User: The target is the arsenical resistance operon repressor of Escherichia coli, and the binder is a nanobody.

Target sequence: MLQLTPLQLFKNLSDETRLGIVLLLREMGELCVCDLCMALDQSQPKISRHLAMLRESGILLDRKQGKWVHYRLSPHIPSWAAQIIEQAWLSQQDDVQVIARKLASVNCSGSSKAVCI

Starting nanobody: EVQLVESGGGLVQPGGSLRLSCAASGFLPFIKTVGWFRQAPGQEREFVALIKIASGATDYSDSARGRFTISRDNAKNTVYLQMNSLKPEDTGVYFCAATNLPGVRSADLYDYWGQGTQVTVSS

Where do they meet?

Reply: The site spans the target's helical residues L25 to M28, A82, Q83, I85 and E86, strand residues R63, R72 and L73, and loop residues G29, E30, P75 and I77. Numbering is sequential along each chain, with no antibody scheme. All structures and binding changes here are computed predictions, not observations.

In the binder's CDR1 loop, F30 nestles among target R26, L73, I77, A82 and I85, while F27 and P29 rest on target A82. In CDR3, N100, L101 and D111 surround target R72.

User: Does L101H improve complementarity with the target?

Reply: No, predicted binding is far worse. Binder L101 lies against target E30 and R72, and with histidine there is no reliable bound pose. A flat, polar ring may fit those long side chains less well than leucine does. The starting design remains the baseline.

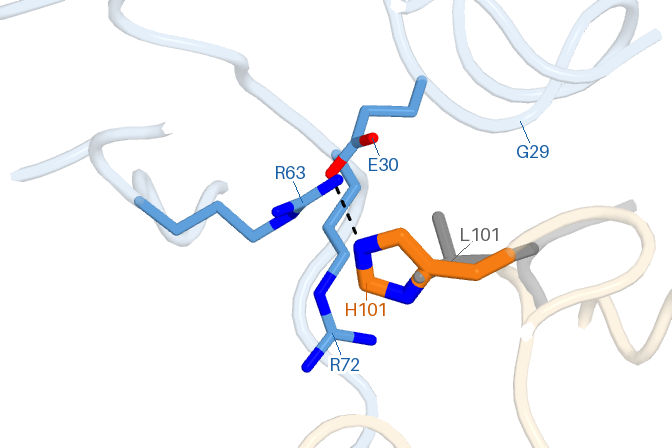
L101H beside target E30, R63 and R72, with the old side chain gray, the new one orange and target residues blue. The close-ups each come from a single predicted structure, whose polar contacts are dashed; some don't hold up in repeat predictions, and the text doesn't count them.

User: Could P29M, N100T, L101Y and D111V cost the binder some of its grip?

Reply: Yes, the modelled grip loosens sharply, and the placement becomes uncertain. In the baseline, N100 hydrogen-bonds to target R72 and the L73 backbone, while D111 forms a salt bridge with that arginine. Valine cannot supply the charge, though any of the four changes could contribute.

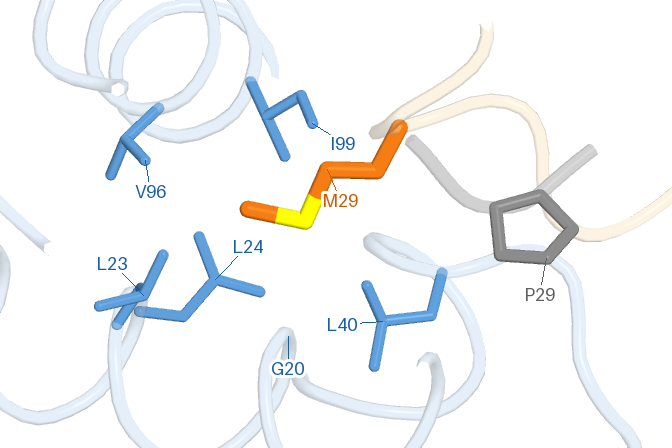
P29M near target L23, L24 and L40, with the old binder overlaid on the new pose.

User: Do F27M and P29W reduce how well the binder holds on?

Reply: Yes, the predicted hold is greatly reduced. Binder F27 covers target A82 and Q83, with P29 alongside, and the variant has no dependable pose. Losing the phenyl ring or crowding the helix with tryptophan could each be responsible.

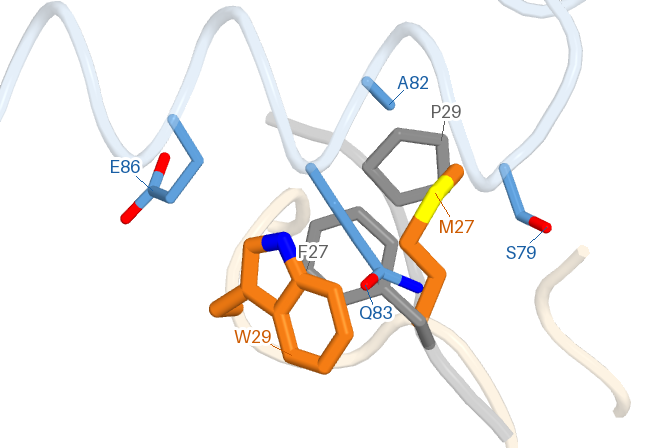
F27M and P29W beside target S79, A82, Q83 and E86.

User: Do F30V and L101H reduce affinity?

Reply: Yes, computed affinity falls steeply, with no convincing pose. Valine probably cannot fill the largely hydrophobic patch under binder F30, but L101H is already damaging alone, so the cost of F30V is unknown.

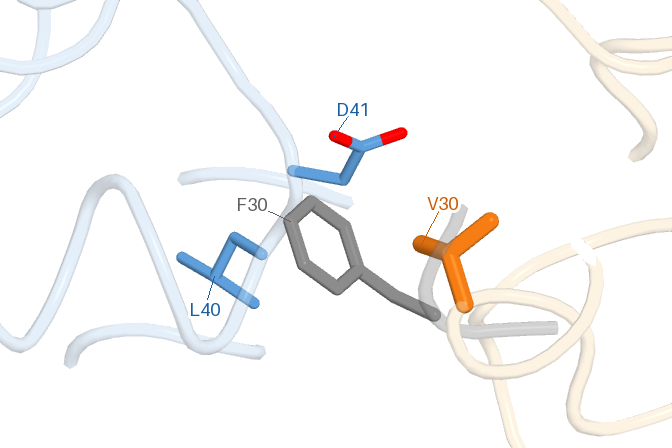
F30V near target L40 and D41, with the old binder overlaid on the new pose.

User: Does K32H improve complementarity at the interface?

Reply: Yes, predicted binding improves slightly. Binder K32 hydrogen-bonds to the backbone of target R26 and E27, but puts its positive charge near that arginine. Histidine bonds to the backbone of target R26 and G29 and keeps the packing against M28 and G29. Binder P102 also gains contact with target G29. Being mostly neutral, histidine plausibly eases the repulsion. This variant becomes the baseline.

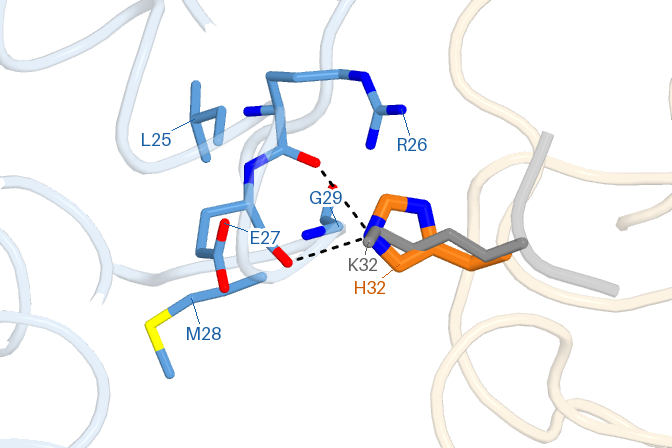
K32H beside target R26, E27, M28 and G29.

User: Could N100V and P102H cost some grip?

Reply: Yes, the predicted grip is far looser. Valine still touches target R72, but cannot make asparagine's hydrogen bonds to it and to the L73 backbone. Binder H102 only grazes target G29, where proline sat snugly, and binder F27 and H32 lose some packing. The missing bonds are a likely cause, though neither change is isolated.

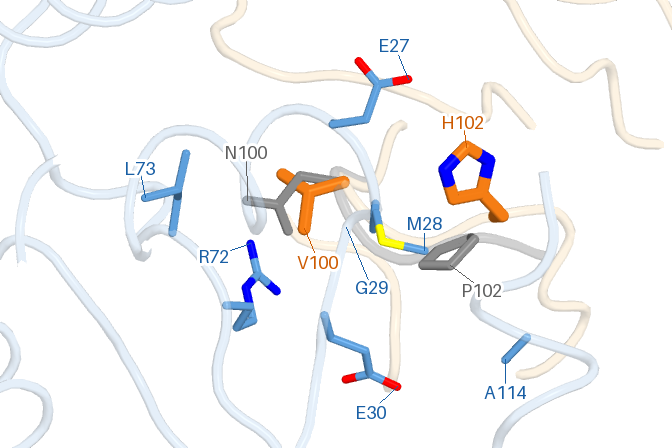
N100V and P102H with target G29, E30, R72 and L73.

User: Do P29M, N100W, P102S and D111W weaken the hold?

Reply: Yes, the modelled hold is much weaker, and no trustworthy pose emerges. Two bulky tryptophans replace the small polar partners of target R72, which may both crowd it and leave its charge unpaired. The two lost prolines could matter too.

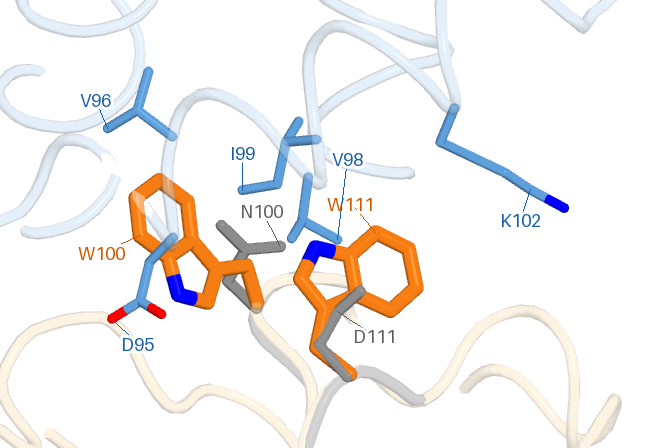
N100W and D111W near target D95, I99 and K102, with the old binder overlaid on the new pose.

User: Do L101Y and V104W lower affinity?

Reply: Yes, expected affinity drops greatly, and the pose is unresolved. Binder V104 only brushes target R63, whereas L101 sits against target E30 and R72. Like histidine, tyrosine may be an awkward ring at 101, although the tryptophan could also interfere.

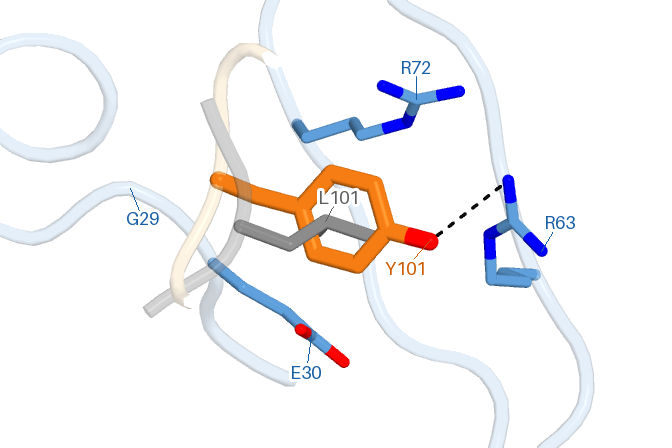
L101Y beside target G29, E30, R63 and R72.

User: Do P29Y, H32M, T99E and D111S improve the fit?

Reply: No, predicted binding worsens greatly, with no reliable placement. Methionine cannot reproduce histidine's side-chain hydrogen bonds, and serine cannot form the salt bridge to target R72. A new acid at binder position 99, which only skims that arginine in the baseline, apparently does not compensate.

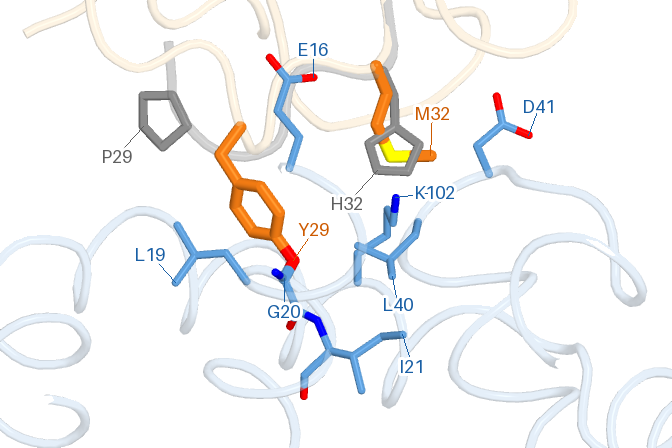
H32M and P29Y near target E16, L19 and L40, with the old binder overlaid on the new pose.

User: Could F27I loosen the grip?

Reply: Yes, the computed grip loosens. In the baseline, F27 lies across target A82, Q83 and E86, while isoleucine scarcely reaches S79 and Q83. Binder P29 shifts from target A82 to I77, and binder H32 loses its packing. The broad ring seems to seat CDR1 in a way the smaller, branched side chain cannot.

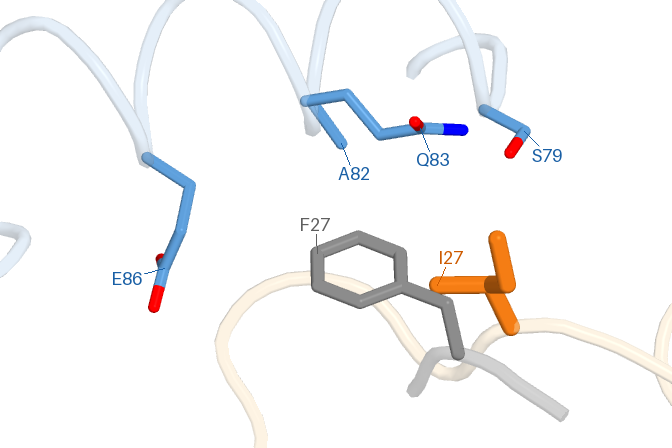
F27I beside target S79, A82, Q83 and E86.

User: Do F27Q, P29L, F30W and L109T reduce the hold?

Reply: Yes, the predicted hold is far weaker. Both binder phenylalanines on the helix around target A82 are replaced, as is the leucine against target R63. Glutamine and threonine offer less hydrophobic surface, and tryptophan may be too large, but without a credible pose these remain guesses.

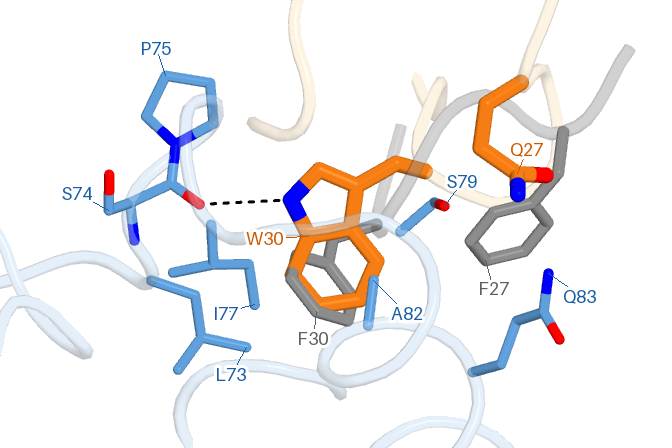
F30W and F27Q with target L73, I77, A82 and Q83.

User: Do F30I, H32L, N100D and P102V reduce affinity?

Reply: Yes, modelled affinity decreases sharply, and the binder's position is uncertain. Aspartate might seem a natural partner for target R72, but it lacks the amide donor with which asparagine probably bonds to the target's L73 backbone. Three other contacting residues change too, so the cause stays open.

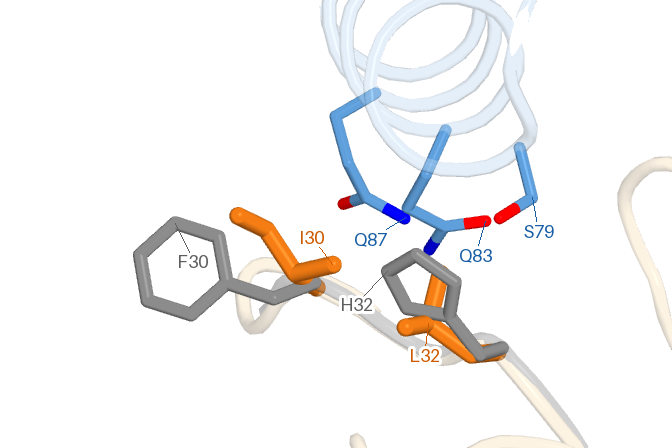
F30I and H32L near target S79, Q83 and Q87, with the old binder overlaid on the new pose.

User: Do T58A and L101I improve complementarity?

Reply: Yes, predicted binding improves. Isoleucine meets target E30 and R72 just as leucine does, binder position 58 in CDR2 makes no lasting contact either way, and binder F27 loses touch with target E86. These contacts do not explain the gain. Branching nearer the backbone might steady CDR3, but T58A could also contribute. Both changes enter the baseline.

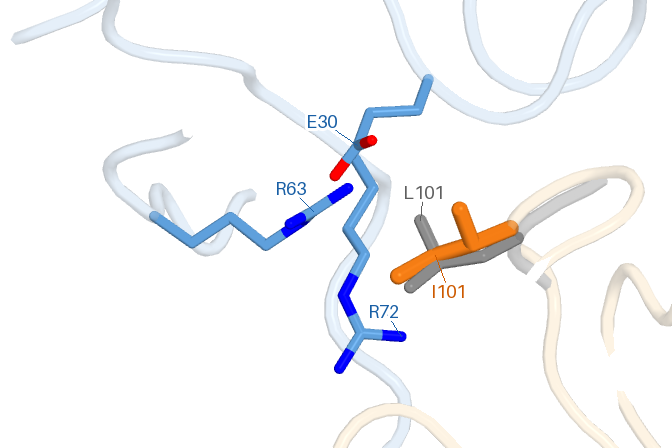
L101I beside target E30, R63 and R72.

User: Could P29G, K52M, A54K and D108E cost the binder some grip?

Reply: No, the predicted grip tightens slightly. Binder P29 by now only grazes target A82, whereas glycine makes a backbone hydrogen bond to target R26, perhaps because the backbone is freed from proline's ring. K54 adds a salt bridge to target E27 where alanine had no steady partner. Binder F27 regains target E86, and binder N100 settles against target R72. Positions 52 and 108 still make no steady contact. The gain cannot be assigned to one change, and all four join the baseline.

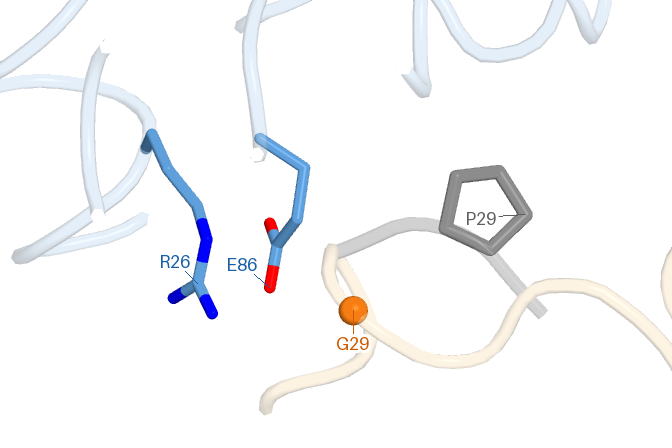
P29G near target R26 and E86, with the old binder overlaid on the new pose.

User: Do G29Q and Y112I in the binder reduce its hold?

Reply: Yes, the computed hold is greatly reduced. Glutamine keeps the backbone bond to target R26 and touches E86, but isoleucine loses tyrosine's hydrogen bond to the backbone of target P75. Binder F27 and H32 also shed contacts, and new ones, such as binder E1 bonding to target S79, do not make up for it. Either the missing tyrosine or a disturbed CDR1 could be responsible.

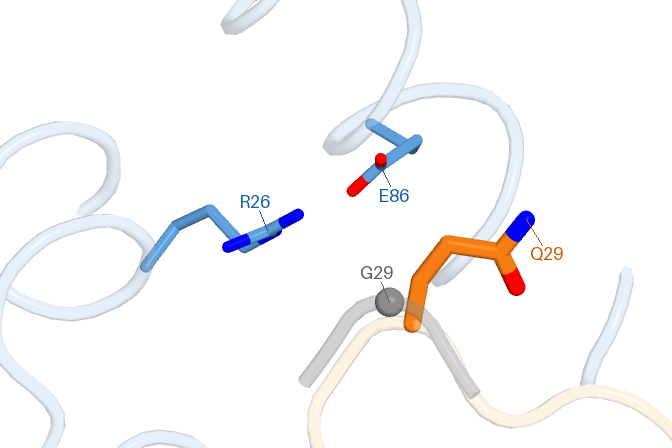
Binder G29Q beside target R26 and E86.

User: Do H32K, A57S, N100L and P102R lower affinity?

Reply: Yes, predicted affinity falls a long way, leaving no dependable pose. Leucine cannot hydrogen-bond to target R72 and L73 as asparagine does, and two positive charges arrive at a site already rich in arginine. Both effects are plausible, but neither is isolated.

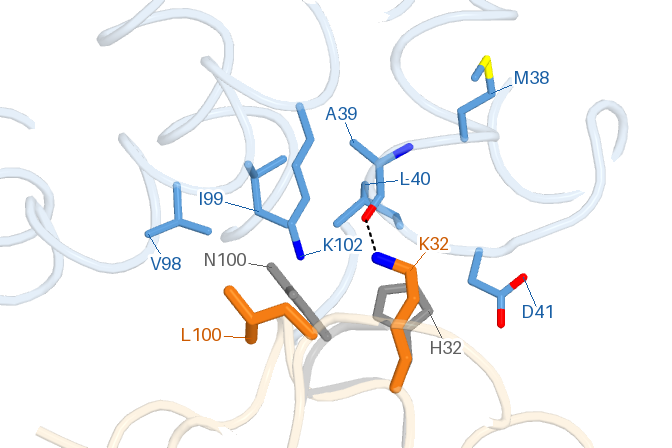
H32K and N100L near target M38, D41 and K102, with the old binder overlaid on the new pose.

User: Does H32K alone improve complementarity?

Reply: No, modelled binding worsens. Lysine bonds to the backbone of target R26 and E27, where histidine bonds to E27 and G29, and its charge again sits near R26. Packing against target M28 goes, as does that of binder N100 against target R72. This agrees with the earlier suggestion of charge repulsion.

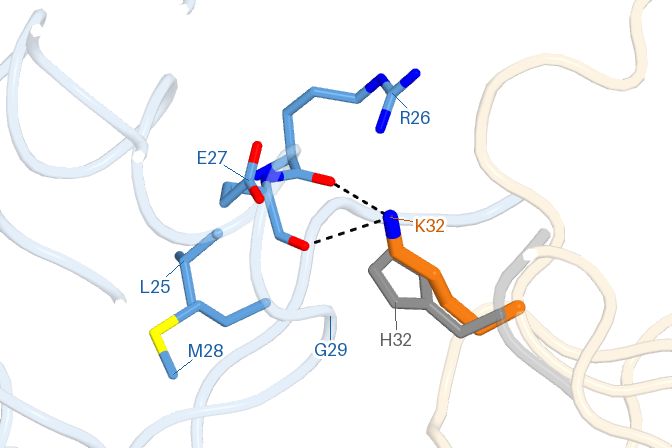
H32K beside target R26, E27, M28 and G29.

User: Could H32I and I101Q cost some grip?

Reply: No, the predicted grip stays about as before, so the baseline is kept. Binder I32 loses histidine's hydrogen bonds and only skims target R26 to G29. Binder Q101 still lies against target E30 and R72, and hydrogen-bonds to R63, which isoleucine simply touches. A gain at one position may offset a loss at the other, or both may matter little.

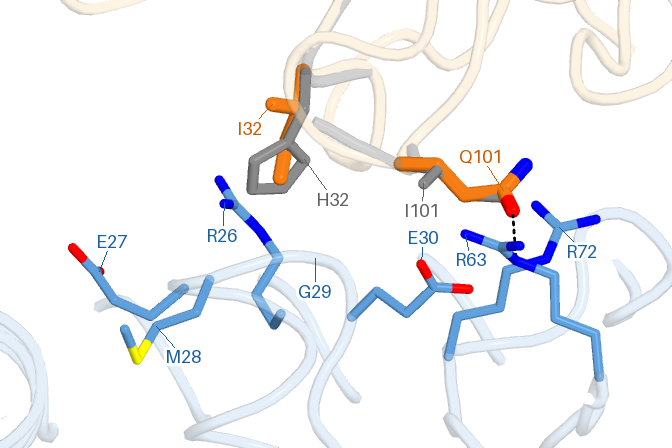
H32I and I101Q with target R26, G29, E30, R63 and R72.

User: Do T33N, T99S, I101V and P102R weaken the hold?

Reply: Yes, the expected hold is far weaker, with no reliable pose. The two binder threonines have little or no target contact, though they may support the loops. Valine offers less surface than isoleucine, and a long, charged arginine replaces the compact proline against target G29. Any of these could matter.

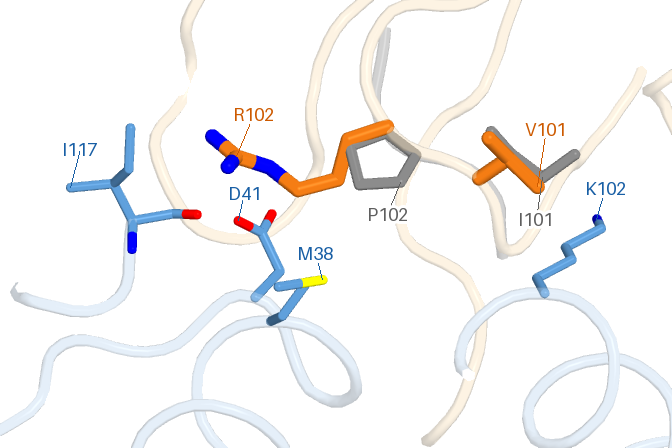
P102R and I101V near target M38, D41 and K102, with the old binder overlaid on the new pose.

User: Which design comes out best overall?

Reply: The one carrying P29G, K32H, K52M, A54K, T58A, L101I and D108E. It is predicted to bind far better than the start, with a confidently modelled interface.

Final sequence: EVQLVESGGGLVQPGGSLRLSCAASGFLGFIHTVGWFRQAPGQEREFVALIMIKSGAADYSDSARGRFTISRDNAKNTVYLQMNSLKPEDTGVYFCAATNIPGVRSAELYDYWGQGTQVTVSS

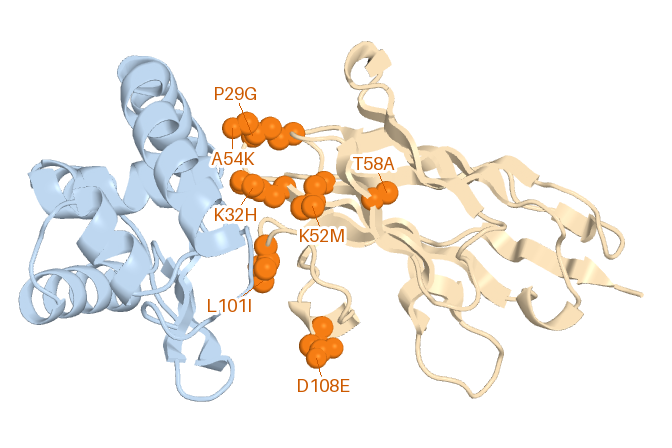
The whole final complex, with the target pale blue, the binder pale orange and side chains that differ from the start as orange spheres.

User: What does this target want from a binder?

Reply: In CDR1, the predictions favor phenylalanines at 27 and 30, covering the target helix around A82 and the adjoining hydrophobic patch, although only 27 is changed on its own. At 32 they prefer histidine to lysine, probably because target R26 is close. A glycine at binder 29 bonding to that arginine and a lysine at 54 paired with target E27 belong to a slightly favorable combination.

In CDR3, they favor a small amide at 100 and an acid at 111 around target R72, with binder Y112 bonding to the backbone of target P75. Binder P102 and L109 add packing against target G29 and R63. Position 101 suits a medium-sized side chain without a ring, such as isoleucine or leucine, and possibly glutamine.

They argue against rings at 101, a positive charge at 32 and shrinking F27 to isoleucine. Every variant replacing binder F30, N100, P102, L109, D111 or Y112 also fares far worse in the predictions, though always alongside other changes, so those residues are safest kept.